# A nanobody against PqqD

The target is the pyrroloquinoline quinone biosynthesis peptide chaperone PqqD from an unclassified Caballeronia.

Target sequence: MNIPMARARPRLRAPFRIEWDAYRRTVAIVHPLGRAELNRSAGEILSLCDGTRALDDIIDALEARFHATGLAADVSRFIDEARSRGWLD

Starting nanobody (both chains are numbered sequentially): QVQLVESGGGLVQPGGSLRLSCAASRSISDMDRVGWYRQAPGKERESVASHILWDMKYYADSVKGRFTISRDNAKNTVYLQMNSLKPEDTAVYYCTTFDYEKGERSWGQGTQVTVSS

Every structure and outcome here comes from prediction, and no binding has been measured.

## Round 1: W54I

The nanobody's W54, in CDR2, lies against the target's L38, R85 and W87. With isoleucine there, the design is predicted to bind more tightly and becomes the parent sequence. I54 keeps W87 and picks up F78, so a compact hydrophobic group may fit these aromatics better than the bulky indole.

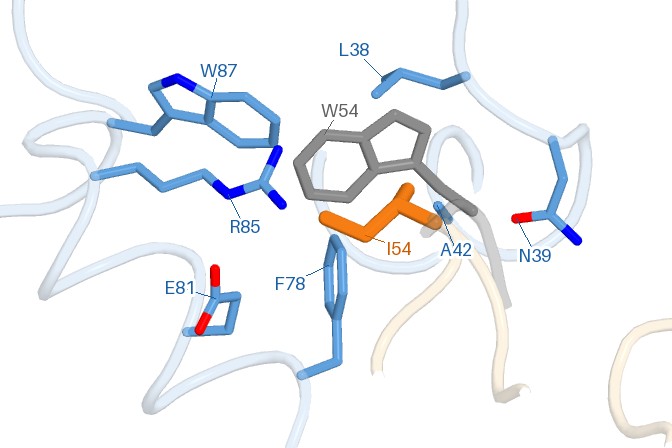
W54I near the target's L38, F78, R85 and W87, with the old side chain gray, the new one orange and target residues blue. In every panel, a dashed line is a polar contact in that particular model; some don't hold up in repeat predictions, and the text doesn't count them.

## Round 2: L53Y and Y100K

In CDR2, L53 touches the target's S41 and F78. In CDR3, Y100 meets S41, F66 and L71, and both touches and hydrogen-bonds to D74. The double mutant is predicted to bind much more weakly and is dropped. It cannot be placed reliably on the target, and either mutation could be responsible.

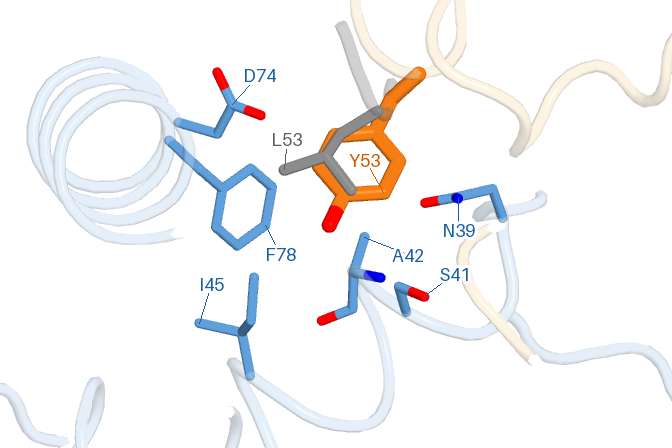
L53Y, overlaid on the parent's pose, near the target's S41, I45 and F78.

## Round 3: L53F

Phenylalanine alone now replaces the leucine beside the target's S41 and F78. Predicted binding is far weaker, so the parent sequence stands. F53 adds N39, I45 and D74, but CDR3 pays: F98 leaves L71, Y100 leaves S41, and R105 loses its hydrogen bond to the T69 backbone. The binder's R33 also nears the like-charged R77. The ring seems to fit only by disturbing its neighbours.

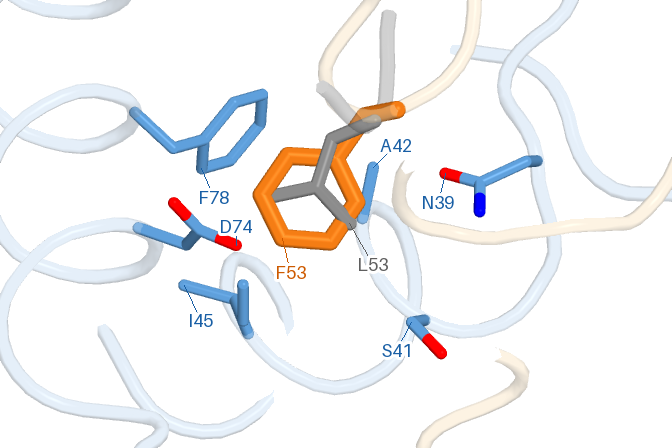
L53F among the target's N39, S41, I45, D74 and F78.

## Round 4: L53F and Y58R

The same mutation is paired with arginine at CDR2's Y58, which rests against the target's R77. This design too is predicted to bind much more weakly and is discarded. No dependable pose emerges; L53F is already costly alone, and facing arginines may add repulsion.

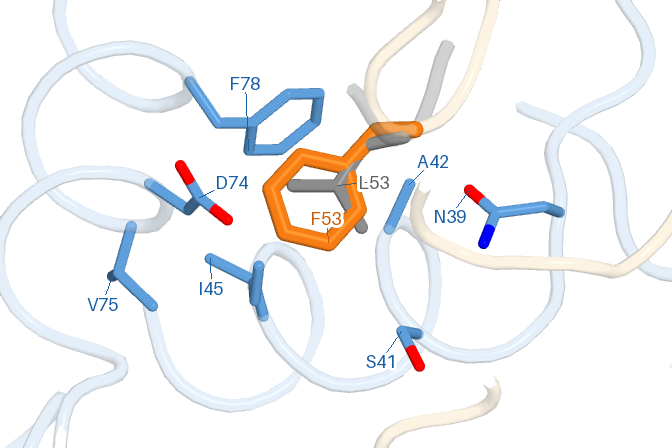
L53F near the target's S41, I45, D74 and F78.

## Round 5: R33K

R33, in CDR1, forms a salt bridge with the target's D74. Lysine is predicted to bind more weakly, and arginine stays. K33 touches D74 and keeps the bridge, but Y100 loses S41. Charge alone may not be enough, with arginine's broad guanidinium perhaps holding the geometry better.

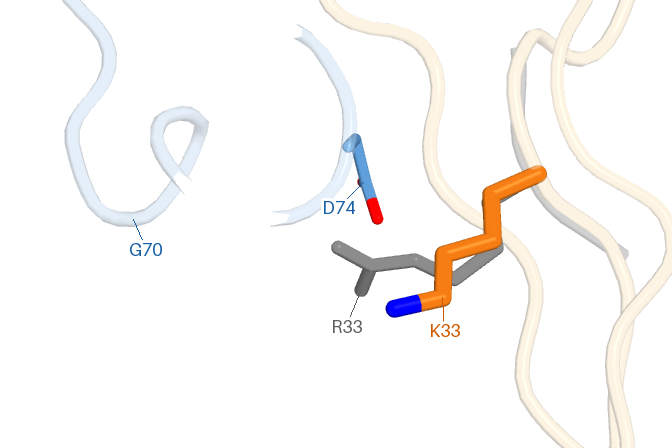
R33K beside the target's G70 and D74.

## Round 6: R33Q

Neutral glutamine replaces the same partner of D74. Much weaker binding is predicted, and the mutation is rejected. The complex has no trustworthy arrangement, which suggests that the positive charge matters even more than the shape carrying it.

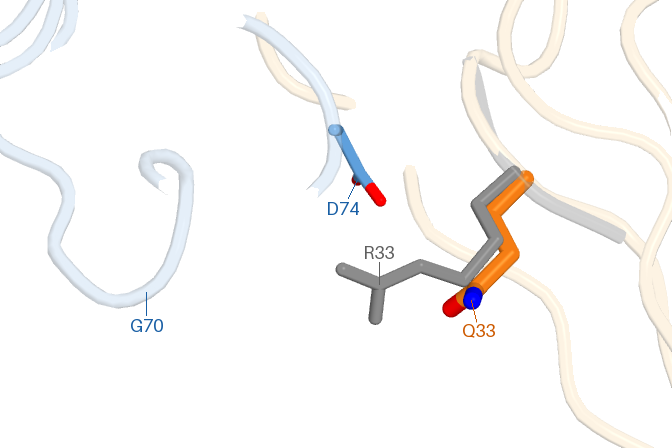
R33Q, overlaid on the parent's pose, beside the target's G70 and D74.

## Round 7: D32H and R33K

Here R33K at the D74 salt bridge comes with histidine at D32, which hydrogen-bonds to the target's N39 and S41. The pair is predicted to bind far more weakly and is set aside. Its placement is uncertain. Since R33K alone costs less, losing the aspartate's hydrogen bonds probably adds to the damage.

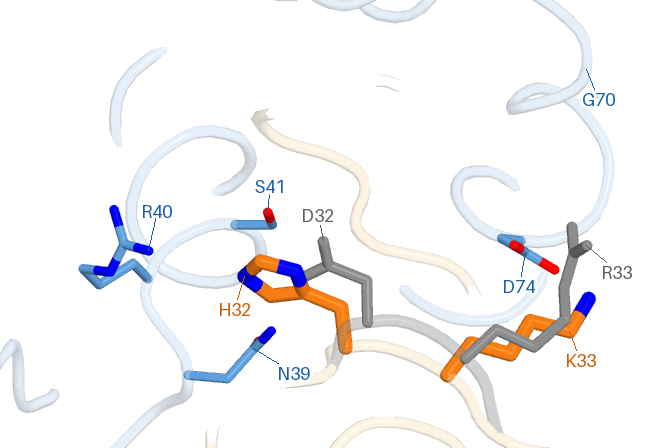
D32H and R33K, overlaid on the parent's pose, near the target's N39, S41 and D74.

## Round 8: Y100K

Lysine alone replaces the tyrosine that meets the target's S41, F66, L71 and D74. It is predicted to bind much more weakly, leaving the parent sequence unchanged. No convincing complex forms. Although lysine could pair with D74, a thin, charged chain is probably poor cover for the hydrophobic F66 and L71.

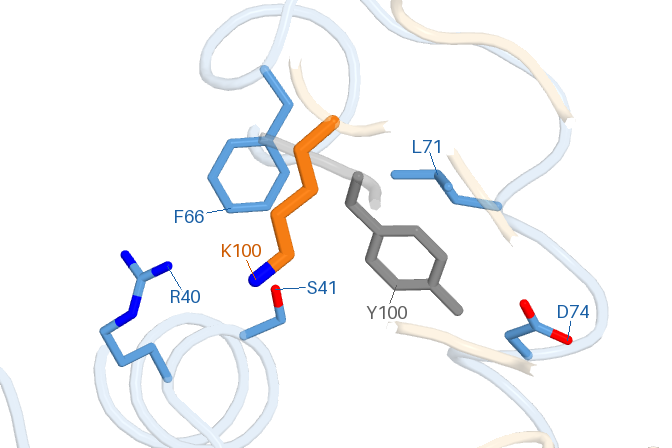
Y100K, overlaid on the parent's pose, near the target's F66, L71 and D74.

## Round 9: E101S

CDR3's E101 touches the target's F66 and forms a salt bridge with R40. With serine, predicted binding is about the same, and the mutation is not adopted. S101 keeps F66 without the bridge, so that ion pair appears to contribute little.

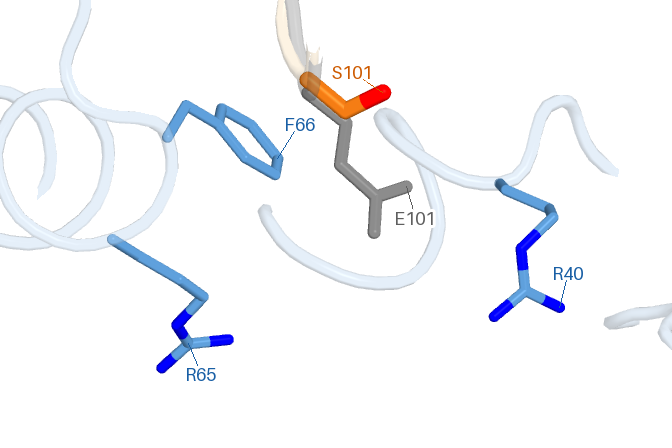
E101S near the target's R40, R65 and F66.

## Round 10: L53F and Y100W

Both side chains grow: L53, against the target's S41 and F78, and Y100, against S41, F66, L71 and D74. Together they are predicted to bind more tightly, giving a new parent sequence.

F53 adds N39, A42, I45 and D74. W100 keeps the tyrosine's contacts, including a hydrogen bond to D74, and extends to I45 and V75. Nearby, the binder's I52 moves from D74 to R77, M56 trades R77 for R85, and I54 leaves F78. Both rings now reach I45, and because L53F alone is harmful, they probably fill the space between the target's helices cooperatively.

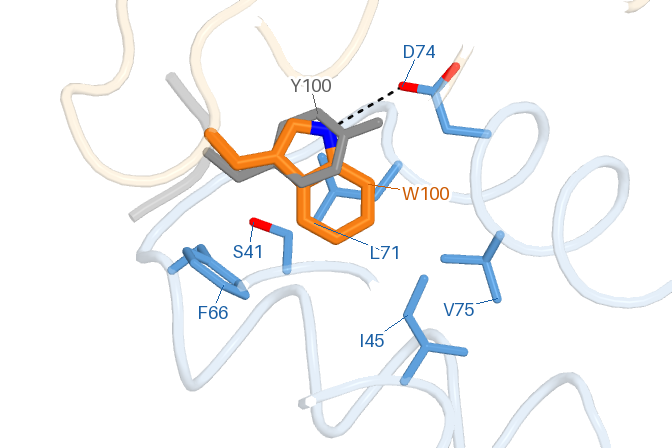
Y100W among the target's S41, I45, F66, L71, D74 and V75.

## Round 11: M56P

CDR2's M56 lies along the target's F78, E81, R85 and W87. The proline variant is predicted to bind far more weakly and is not kept. It finds no reliable position on the target. Proline lacks methionine's flexible reach and restricts the backbone, so it may both uncover this surface and distort the loop.

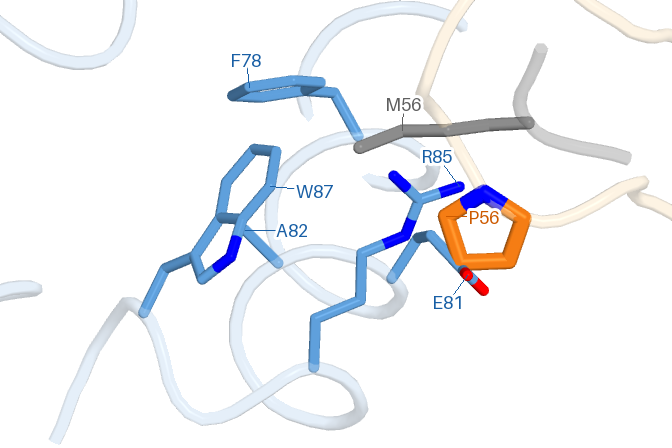
M56P, overlaid on the parent's pose, near the target's F78, E81, R85 and W87.

## Round 12: G103N

G103, in CDR3, makes no consistent contact with the target. Asparagine is predicted to bind more tightly and joins the parent sequence. N103 hydrogen-bonds to the backbone of the target's H67 and touches A68. Its short amide apparently suits the exposed main chain of this loop.

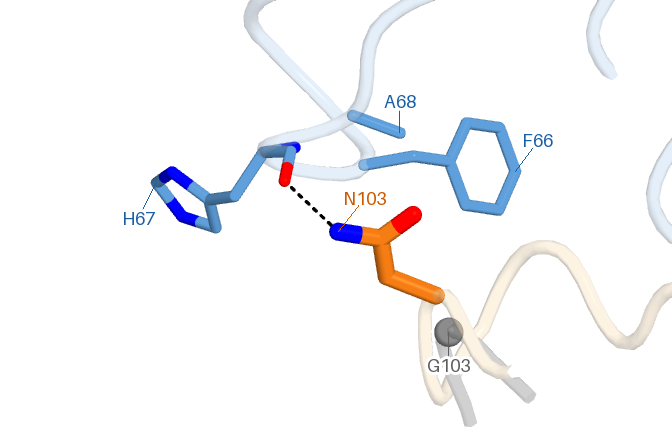
G103N beside the target's F66, H67 and A68.

## Round 13: I54F and F98K

I54 now touches the target's N39, while CDR3's F98 sits against L71. Weaker binding is predicted for the pair, and neither is retained. Neither new residue keeps a regular contact, and the hydrogen bonds from W100 to D74 and R105 to T69 disappear. Losing F98 may loosen CDR3, but the two effects cannot be separated.

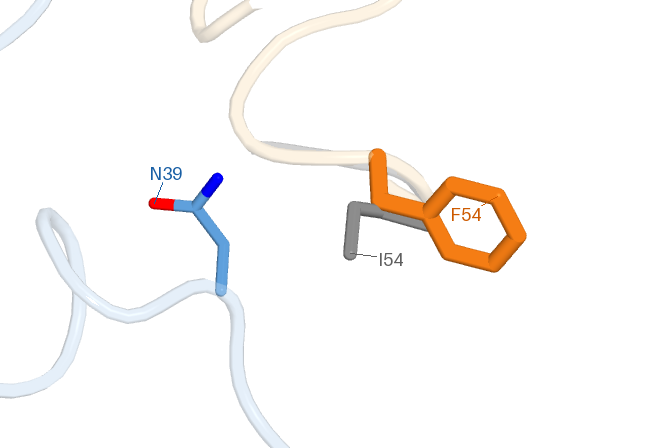
I54F beside the target's N39.

## Round 14: Y58R

Arginine alone replaces the tyrosine resting on the target's R77. It is predicted to bind much more weakly, so Y58 remains. R58 still touches R77, but puts one positive charge beside another, where the aromatic ring plausibly offered a cation–π interaction.

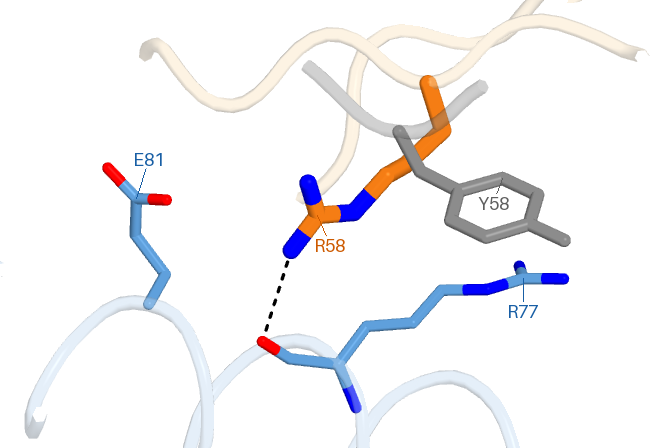
Y58R near the target's R77 and E81.

## Round 15: F53L

Leucine returns in place of F53, which contacts the target's N39, S41, A42, I45, D74 and F78. The reversion is predicted to bind far more weakly and is dropped. L53 reaches only S41 and F78, I52 and I54 return to earlier partners, and the binder's D55 loses its salt bridge with R85. Phenylalanine, harmful alongside Y100, thus appears important alongside W100.

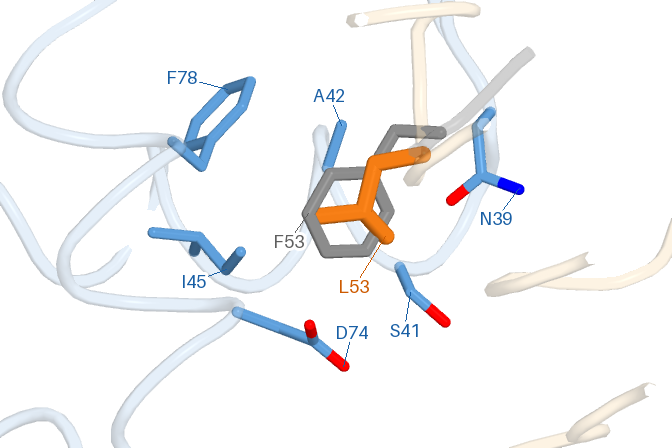
F53L among the target's S41, A42, I45, D74 and F78.

## Round 16: N103M

Methionine replaces the asparagine that touches the target's A68 and bonds to the H67 backbone. Predicted binding is much weaker, and N103 stays. The pose is unresolved. Glycine was tolerated without that hydrogen bond, so the longer, nonpolar chain may itself be unwelcome.

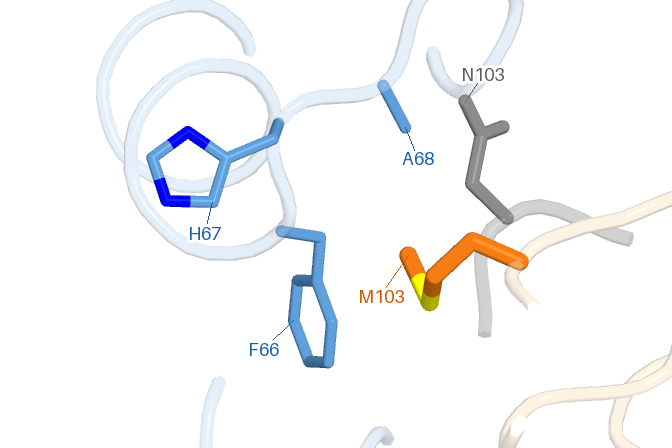
N103M, overlaid on the parent's pose, beside the target's H67 and A68.

## Round 17: D32I and N103S

These mutations alter D32, hydrogen-bonded to the target's N39 and S41, and N103, bonded to the H67 backbone. The variant is predicted to bind far more weakly and is rejected. It cannot be positioned with confidence. Isoleucine's side chain cannot hydrogen-bond and serine may be too short, though the share of each is unknown.

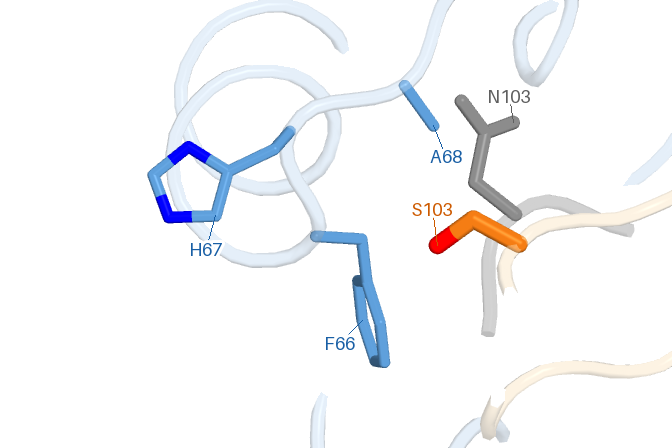
N103S, overlaid on the parent's pose, beside the target's H67 and A68.

## Round 18: Y58Q

Glutamine takes the tyrosine's place against the target's R77. Much weaker binding is predicted, and the parent sequence is kept. Q58 still touches R77, but W100 loses both its contact and its hydrogen bond with D74. Since a neutral replacement is costly just as arginine is, the aromatic ring itself probably matters.

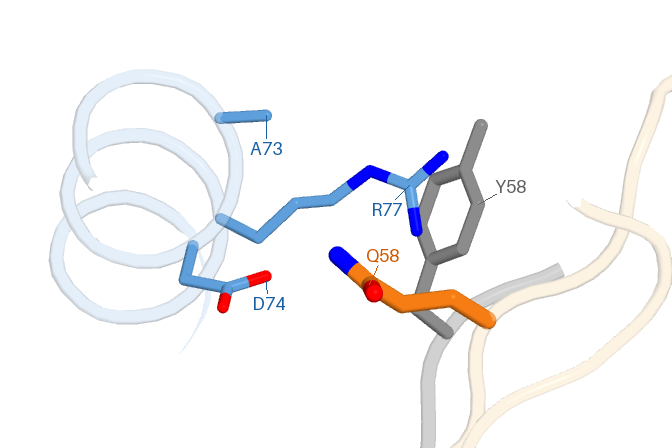
Y58Q near the target's A73, D74 and R77.

## What this target wants

The best design, from round 12, carries L53F, W54I, Y100W and G103N. It is predicted to bind much more tightly than the starting nanobody, with a confidently modelled interface.

Final sequence: QVQLVESGGGLVQPGGSLRLSCAASRSISDMDRVGWYRQAPGKERESVASHIFIDMKYYADSVKGRFTISRDNAKNTVYLQMNSLKPEDTAVYYCTTFDWEKNERSWGQGTQVTVSS

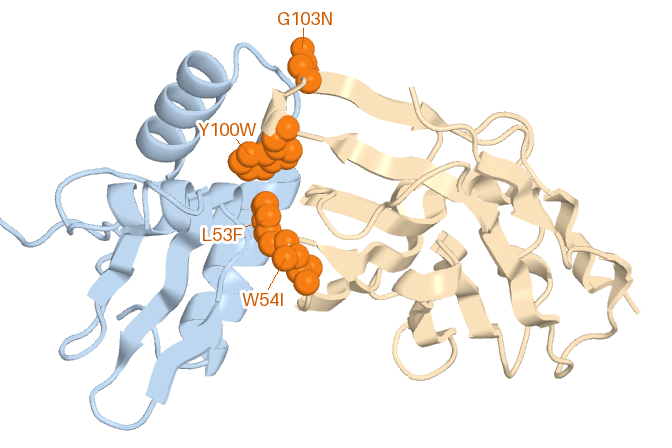
The final complex, with the target pale blue, the nanobody pale orange and side chains that differ from the start as orange spheres.

The predictions favor a pair of large aromatics, the binder's F53 and W100, covering the target's I45, F66, L71, V75 and F78. Around this core they favor arginine at 33 for the target's D74, tyrosine at 58 against R77, flexible methionine at 56 along F78 and W87, and asparagine at 103 for the H67 backbone. Isoleucine is preferred to tryptophan at 54, while the charge at 101 seems dispensable. D32 and F98 look worth keeping, although each was changed only alongside another mutation.

The predictions disfavor lysine at 100, proline at 56, methionine at 103, lysine or glutamine at 33, and arginine or glutamine at 58. They also warn against choosing 53 and 100 separately, since phenylalanine at 53 is favored only with tryptophan beside it.